The target is a CUB domain-containing protein from Meloidogyne.

Target sequence: MEGEGKNPLYAECPGEPNILLTPDTPEMEEIRWFNASKFTCYWRIQAPADHYIGVNLTKMEGFKCEQSCYSFVEIKYGNMANSGPRFCCDLPTETLYTEVVGHEVIIITHGYKPGNYSVNLSYSITK

Starting nanobody sequence: DVQLQASGGGSVQAGGSLRLSCVASQNIPSRYQTGWYRQVPGSQRERVALIGGYSTLYAGSVEGRFTISRDNAKNSIYLQMNNLKPEDSAVYYCRALYGRQYWGQGTQVTVSS

The two are predicted to dock like this:
């Protein structure tokens, strides 16, 4: 693995910052890794205007359960100004859906301590 | 839109090696996730190897035997498969996440004992 960033000392966030789901590929999965002492990364999931987006956070590693969610995964529905639920102890018990067709989802990952962090996510669209 | 062309499959005896190639129709910067999946008829596609951002990940069944790499100058992603086993027989697909999900057409790998 040569020629690109390879450890958490790089500031650049991994993965696609703007994911578009389409009816011909209405489901996808991804894993993102964050191997850094501190990071804040976010990305958007978008869909056609007549579709809802479902987000399923199926696995978290490195986000430790503490008195508060000091390192976390946040999933925001639609409105970027409003915070979404944050996960650090337990995975969500169900898929989180946008409430209105055409809204996007913003996913934020924040790590505050050194560690190996990862998230497994799946996305879907439905009418 | 990105087109992905996978090649390099074939028949080989157990213990042999193959190298799969996947050429993208445009440059995909290294921070974007690309990888290889495989599928046996009647089963779901399974993740084999991913590369992107700062990391690689391998399925446990191939770790130590397979190596994913990329050559951005050639818009190519590779899977070097060493010490092949009959259970590695499958159709192999490359995938890229770049704006959206793109799949290559499969390339058959057949490993005989």
């Amino acid at each position: 693995m040569e020629g690109e960033g390879k450890n958490p000392l790089y500031a650049e966030c991994p993965g696609e910052p703007n994911i578009l789901l389409t009816p011909d590929t209405p489901e996808m999965e991804e894993i993102r890794w964050f191997n850094a002492s501190k990071f804040t990364c976010y990305w958007r999931i978008q869909a056609p205007a007549d579709h809802y987006i479902g987000v399923n956070l199926t696995k978290m590693e490195g986000f430790k359960c503490e008195q508060s969610c000091y390192s976390f995964v946040e999933i925001k529905y639609g409105n970027m100004a409003n915070s979404g639920p944050r996960f650090c102890c337990d995975l969500p018990t169900e898929t989180l859906y946008t409430e209105v067709v055409g809204h996007e989802v913003i996913i934020i990952t924040h790590g505050y301590k050194p560690g190996n962090y990862s998230v497994n996510l799946s996305y879907s669209i439905t009418k | 839109d990105v087109q992905l062309q996978a090649s390099g499959g074939g028949s080989v005896q157990a213990g042999g090696s193959l190298r799969l190639s996947c050429v993208a129709s445009q440059n995909i910067p290294s921070r974007y996730q690309t990888g290889w999946y495989r599928q046996v008829p009647g089963s779901q596609r399974e993740r084999v190897a991913l590369i992107g951002g700062y990391s690689t990940l391998y399925a446990g069944s191939v770790e130590g035997r397979f190596t994913i790499s990329r050559d951005n100058a050639k818009n190519s992603i590779y899977l070097q498969m060493n010490n092949l086993k009959p259970e590695d027989s499958a159709v192999y697909y490359c995938r890229a996440l770049y704006g959206r999900q793109y799949w290559g057409q499969g390339t058959q790998v057949t490993v005989s004992s």

Every structure and every effect of a sequence change described here comes from computer prediction, not measurement.

True or false: proline in place of the binder's Gly99, whose backbone in CDR3 hydrogen-bonds to the target's Glu16 and Leu20, weakens binding? True, predicted binding falls sharply. No reliable pose emerges, plausibly because proline restricts the backbone and has no amide hydrogen to donate. The starting design remains the template, the best so far and the basis for the next candidate.

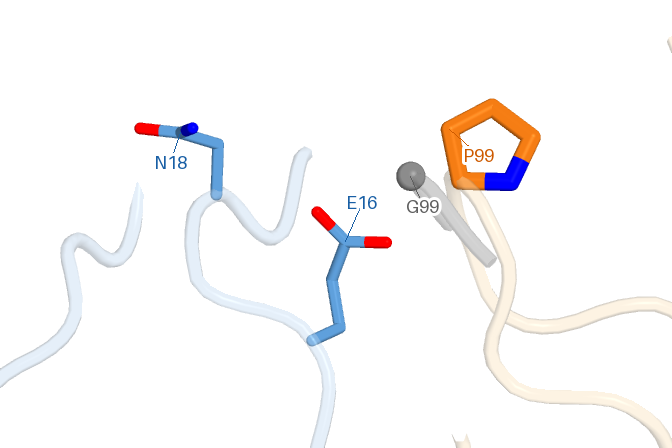
Proline (orange) in place of Gly99 (gray), overlaid on the template's pose, with target residues Glu16 and Asn18 (blue). Only one of the repeated predictions is pictured each time, with dashes for its possible hydrogen bonds; the text goes by what most predictions agree on, which may be fewer bonds.

In CDR1, Ser30 has no steady contact, while Tyr32 rests on the target's Gly15, Glu16 and Pro17. Are threonine in place of Ser30 and tryptophan in place of Tyr32 worth trying together? Probably not; binding is predicted to drop steeply. The candidate finds no convincing placement. The larger ring may fit poorly, but either change could be responsible.

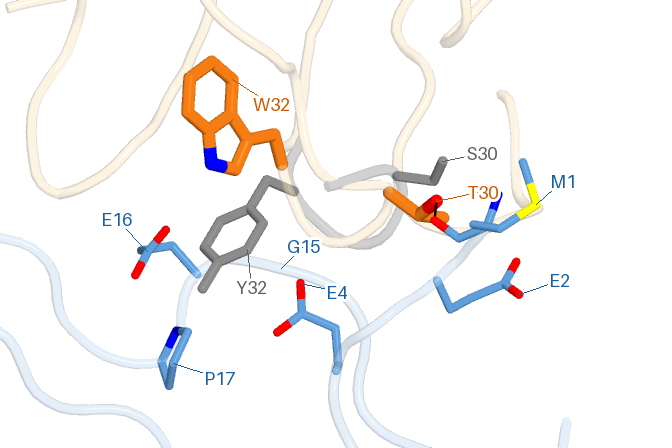
Threonine and tryptophan in place of Ser30 and Tyr32, with target residues including Gly15, Glu16 and Pro17.

The binder's Arg31 forms a salt bridge with target Glu12 and a backbone hydrogen bond with Gly15. Is serine in place of Arg31 predicted to bind better? Yes, and this candidate becomes the template. Serine keeps the backbone bond and settles against target Pro14, suggesting that a compact fit matters more here than pairing charges.

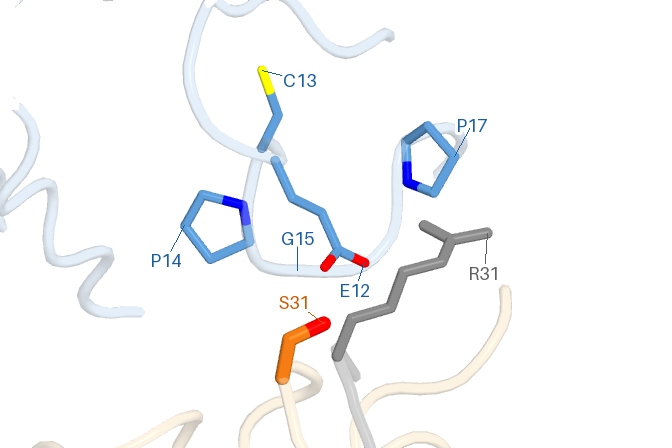
Serine in place of Arg31, with the target's Glu12, Pro14 and Gly15.

How is binding affected by glutamine in place of Gly99, the backbone partner of target Glu16 and Leu20? Very negatively, the prediction says. Those bonds survive, but the pose shifts, parting Ser31 from target Pro14 and breaking Arg100's salt bridge to target Asp24. Perhaps glutamine displaces the binder without gaining anything in return.

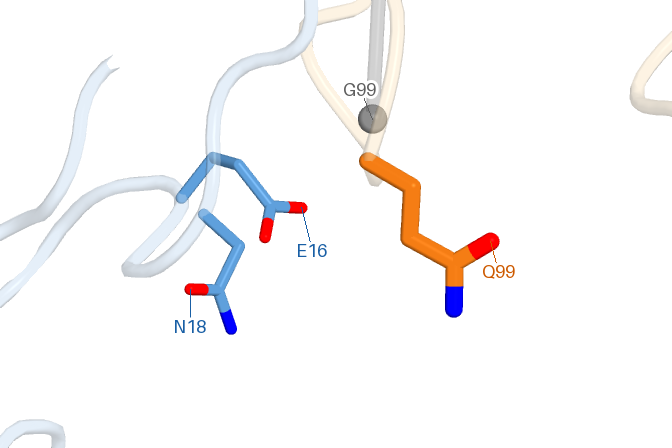
Glutamine in place of Gly99, with the target's Glu16 and Asn18.

Ser55 in CDR2 lies against target Trp33, and Gly99 bonds through its backbone alone. True or false: glycine in place of Ser55 with arginine in place of Gly99 loosens binding? False; predicted binding is tighter, and both changes enter the template. Arg99 keeps the backbone bonds, lies along target Asn18, and hydrogen-bonds to that residue's backbone and to Gln46. Gly55 only grazes Trp33, while the binder's Tyr54 now meets Pro14, Trp33 and Phe34. Either set of new contacts could explain the gain.

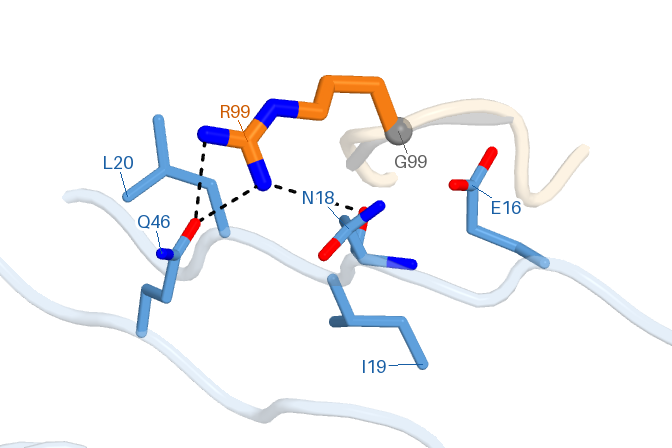
Arginine in place of Gly99, with the target's Glu16, Asn18, Leu20 and Gln46.

Tyr54 covers the target's Pro14, Trp33, Phe34 and Asn35, while Gly55 hardly reaches Trp33. Is it worth putting glycine in place of Tyr54 and phenylalanine in place of Gly55? Probably not; binding is expected to fall. Phe55 meets Trp33, but Gly54 holds nothing steadily, so the new ring seems a poor substitute for the old.

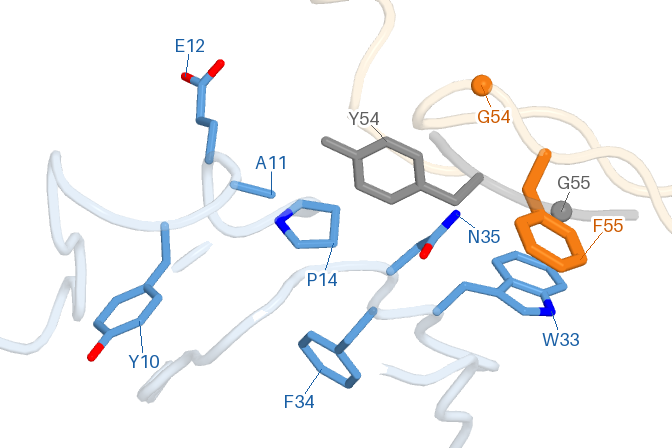
Glycine and phenylalanine in place of Tyr54 and Gly55, with the target's Pro14, Trp33, Phe34 and Asn35.

Leu50 sits against target Ile31, and Tyr98 brushes target Glu16. Is a candidate with tyrosine in place of Leu50 and arginine in place of Tyr98 predicted to be the better binder? No, far worse. Its pose is uncertain, so crowding at Ile31 is only a guess, and neither change can be singled out.

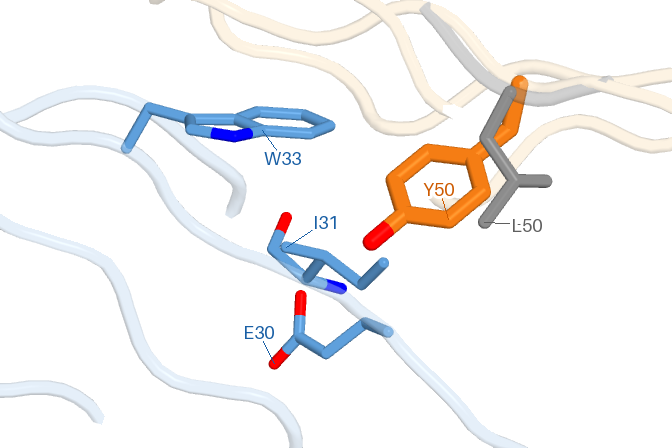
Tyrosine in place of Leu50, overlaid on the template's pose, with the target's Glu30, Ile31 and Trp33.

What happens to binding with isoleucine in place of Gly55, which skims target Trp33? It is predicted to suffer. Isoleucine leans on Trp33, but Tyr54 loses its packing against Pro14, Trp33 and Phe34. Glycine probably helps by leaving its neighbour room.

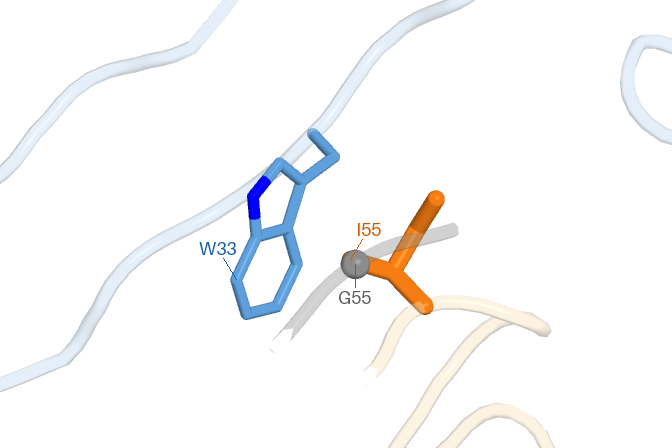
Isoleucine in place of Gly55, with the target's Trp33.

True or false: tryptophan in place of Tyr98, which scarcely meets target Glu16, binds less tightly than the template? True, as modelled. Tryptophan makes the same glancing contact, so the contacts leave this loss unexplained.

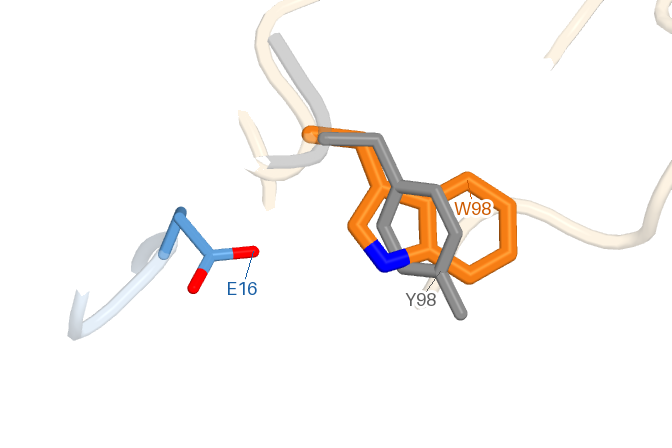
Tryptophan in place of Tyr98, with the target's Glu16.

Consider aspartate in place of Leu57, which rests on the target's Ile31 and Trp33. Worth it? Probably, yes. A gain is predicted, and the change joins the template. Aspartate touches the same residues, while Tyr32 regains a contact with target Pro17 and Tyr54 loses Phe34. A charge beside hydrophobic side chains has no obvious advantage, so the benefit may be indirect.

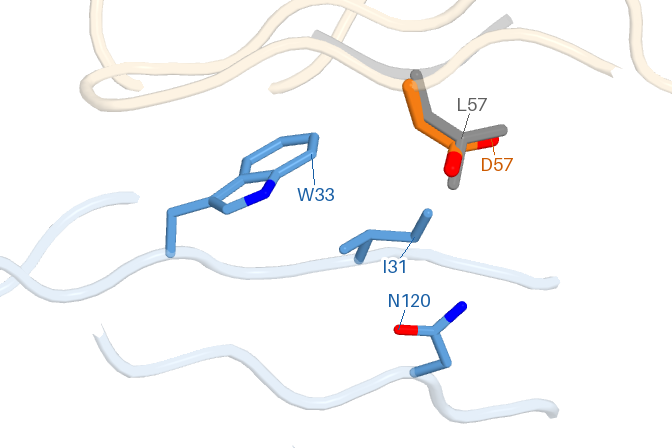
Aspartate in place of Leu57, with the target's Ile31, Trp33 and Asn120.

Leu97 in CDR3 presses against target Glu30. Is arginine in place of Leu97 predicted to improve on the template? No, it fares far worse. No dependable pose appears, despite the prospect of a salt bridge. A long, charged side chain may be hard to accommodate here.

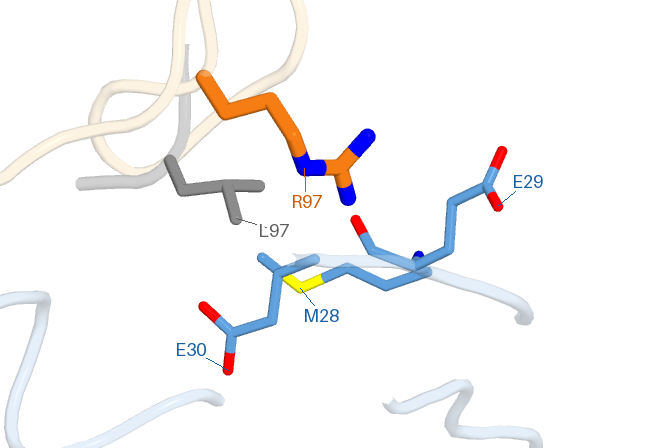
Arginine in place of Leu97, with the target's Met28, Glu29 and Glu30.

How does binding respond to tyrosine in place of Leu97, at that same Glu30 contact? Predicted binding declines steeply. Tyrosine reaches the target's Glu16, Ile19 and Met28 and hydrogen-bonds to Leu20's backbone. However, Ser31 loses a hydrogen bond to target Gly15, Tyr32 leaves Pro17, and Tyr54 leaves Pro14. The ring apparently gains its contacts at the other loops' expense.

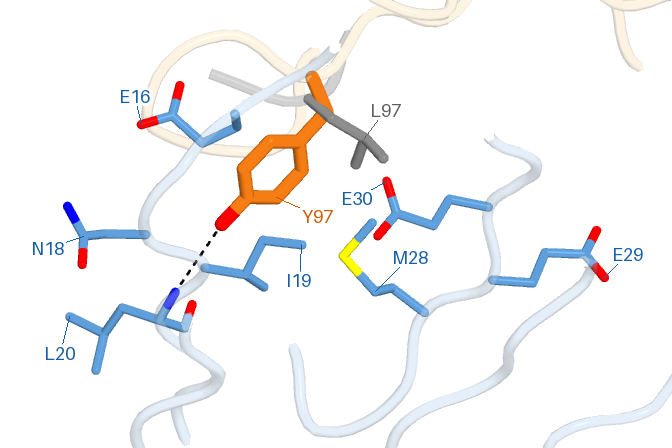
Tyrosine in place of Leu97, with the target's Glu16, Ile19, Leu20, Met28 and Glu30.

Tyr32 spans target Gly15 to Pro17, and Tyr98 just reaches Glu16. True or false: threonine in place of Tyr32 with alanine in place of Tyr98 weakens binding? True, by prediction. Thr32 makes no lasting contact, Ala98 only brushes Glu16 and Ile19, and Ser31 loses its bonds to Gly15. Removing the Tyr32 ring may unsettle CDR1, though the two changes are not separated.

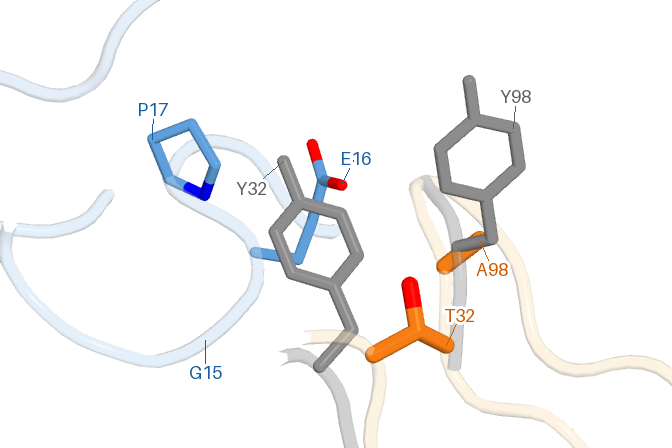
Threonine and alanine in place of Tyr32 and Tyr98, with the target's Gly15, Glu16 and Pro17.

Arg99 bonds to the target's Glu16, Asn18, Leu20 and Gln46, while Arg100 grazes Leu20 and Met28. Would leucine in place of Arg99 and tryptophan in place of Arg100 pay off? Probably not; a large loss is predicted. Trp100 lies on Leu20, but Leu99 retains only the Glu16 bond, and the binder's Ser31, Tyr54 and Gln101 also shed contacts. Losing Arg99's polar network likely contributes.

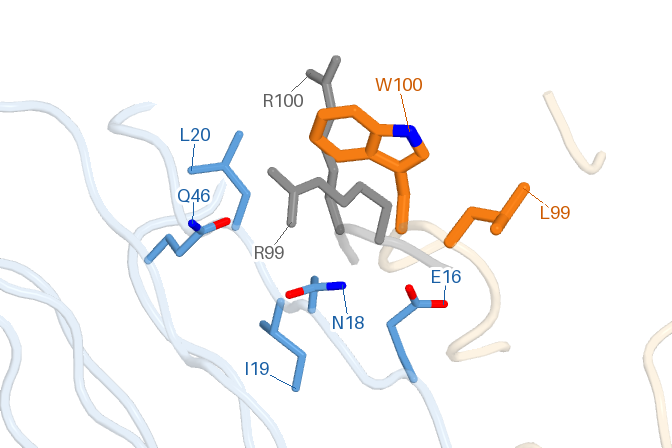
Leucine and tryptophan in place of Arg99 and Arg100, with the target's Glu16, Asn18, Leu20 and Gln46.

Ser31 touches target Pro14 and bonds to Gly15 through both backbone and side chain. Does glutamine in place of Ser31 give the better predicted binder? No, a worse one. The packing and backbone bond persist, but the side-chain bond disappears, presumably because glutamine is too long to mimic serine's hydroxyl.

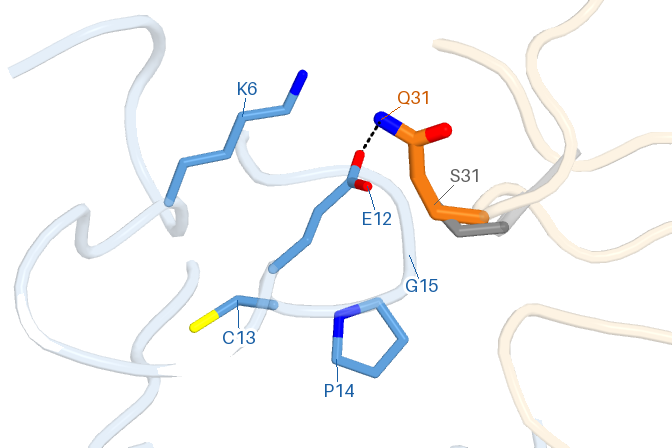
Glutamine in place of Ser31, with the target's Glu12, Pro14 and Gly15.

How is binding affected by glycine in place of Asp57, which lies against target Ile31 and Trp33? Negatively, and by a wide computed margin. The binder adopts a different pose, with Gly57 bonded backbone to backbone with the target's Glu99. A side chain here may help hold the original placement.

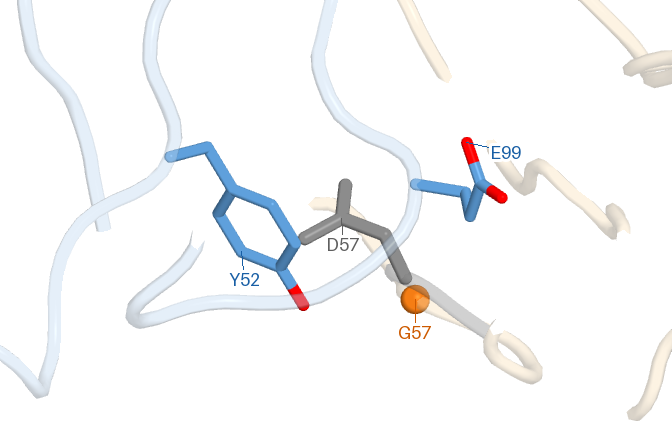
Glycine in place of Asp57, with the template overlaid on the new pose and the target's Tyr52 and Glu99 drawn.

The best design overall carries serine in place of Arg31, glycine in place of Ser55, aspartate in place of Leu57 and arginine in place of Gly99. It is predicted to bind far better than the starting design, with a confidently modelled interface.

Final sequence: DVQLQASGGGSVQAGGSLRLSCVASQNIPSSYQTGWYRQVPGSQRERVALIGGYGTDYAGSVEGRFTISRDNAKNSIYLQMNNLKPEDSAVYYCRALYRRQYWGQGTQVTVSS

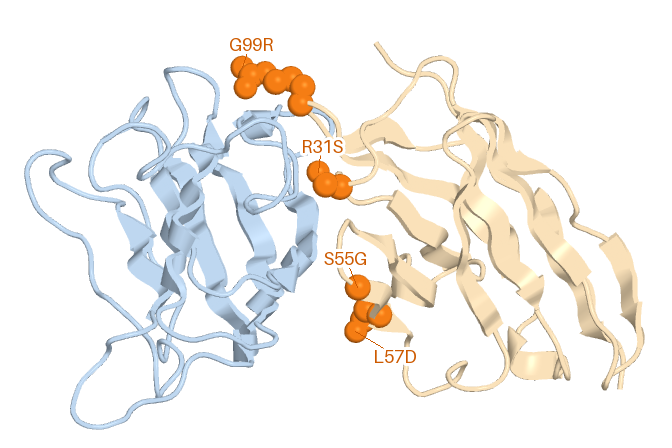
The whole final complex, with the target pale blue, the binder pale orange and the changed side chains as orange spheres.

So what does this target want from a binder? In CDR1, the predictions favor a small hydrogen-bonding serine at 31 and tyrosine at 32, facing target Pro14 to Pro17. Around target Ile31 and Trp33, they favor Leu50, aromatic Tyr54 with glycine beside it, and aspartate over leucine or glycine at 57. In CDR3, they favor a medium-sized hydrophobic leucine at 97 and arginine at 99, reaching target Asn18 and Gln46, although arginine's benefit is seen only alongside Gly55.

The binder's Gln33, Tyr37, Arg47, Arg95 and Gln101, never varied, supply polar contacts along the target strand from Glu27 to Ile31. The predictions discourage proline or glutamine at 99, long side chains at 31, bulk at 55, arginine or tyrosine at 97 and tryptophan at 98, and they counsel weighing each new contact against those it displaces.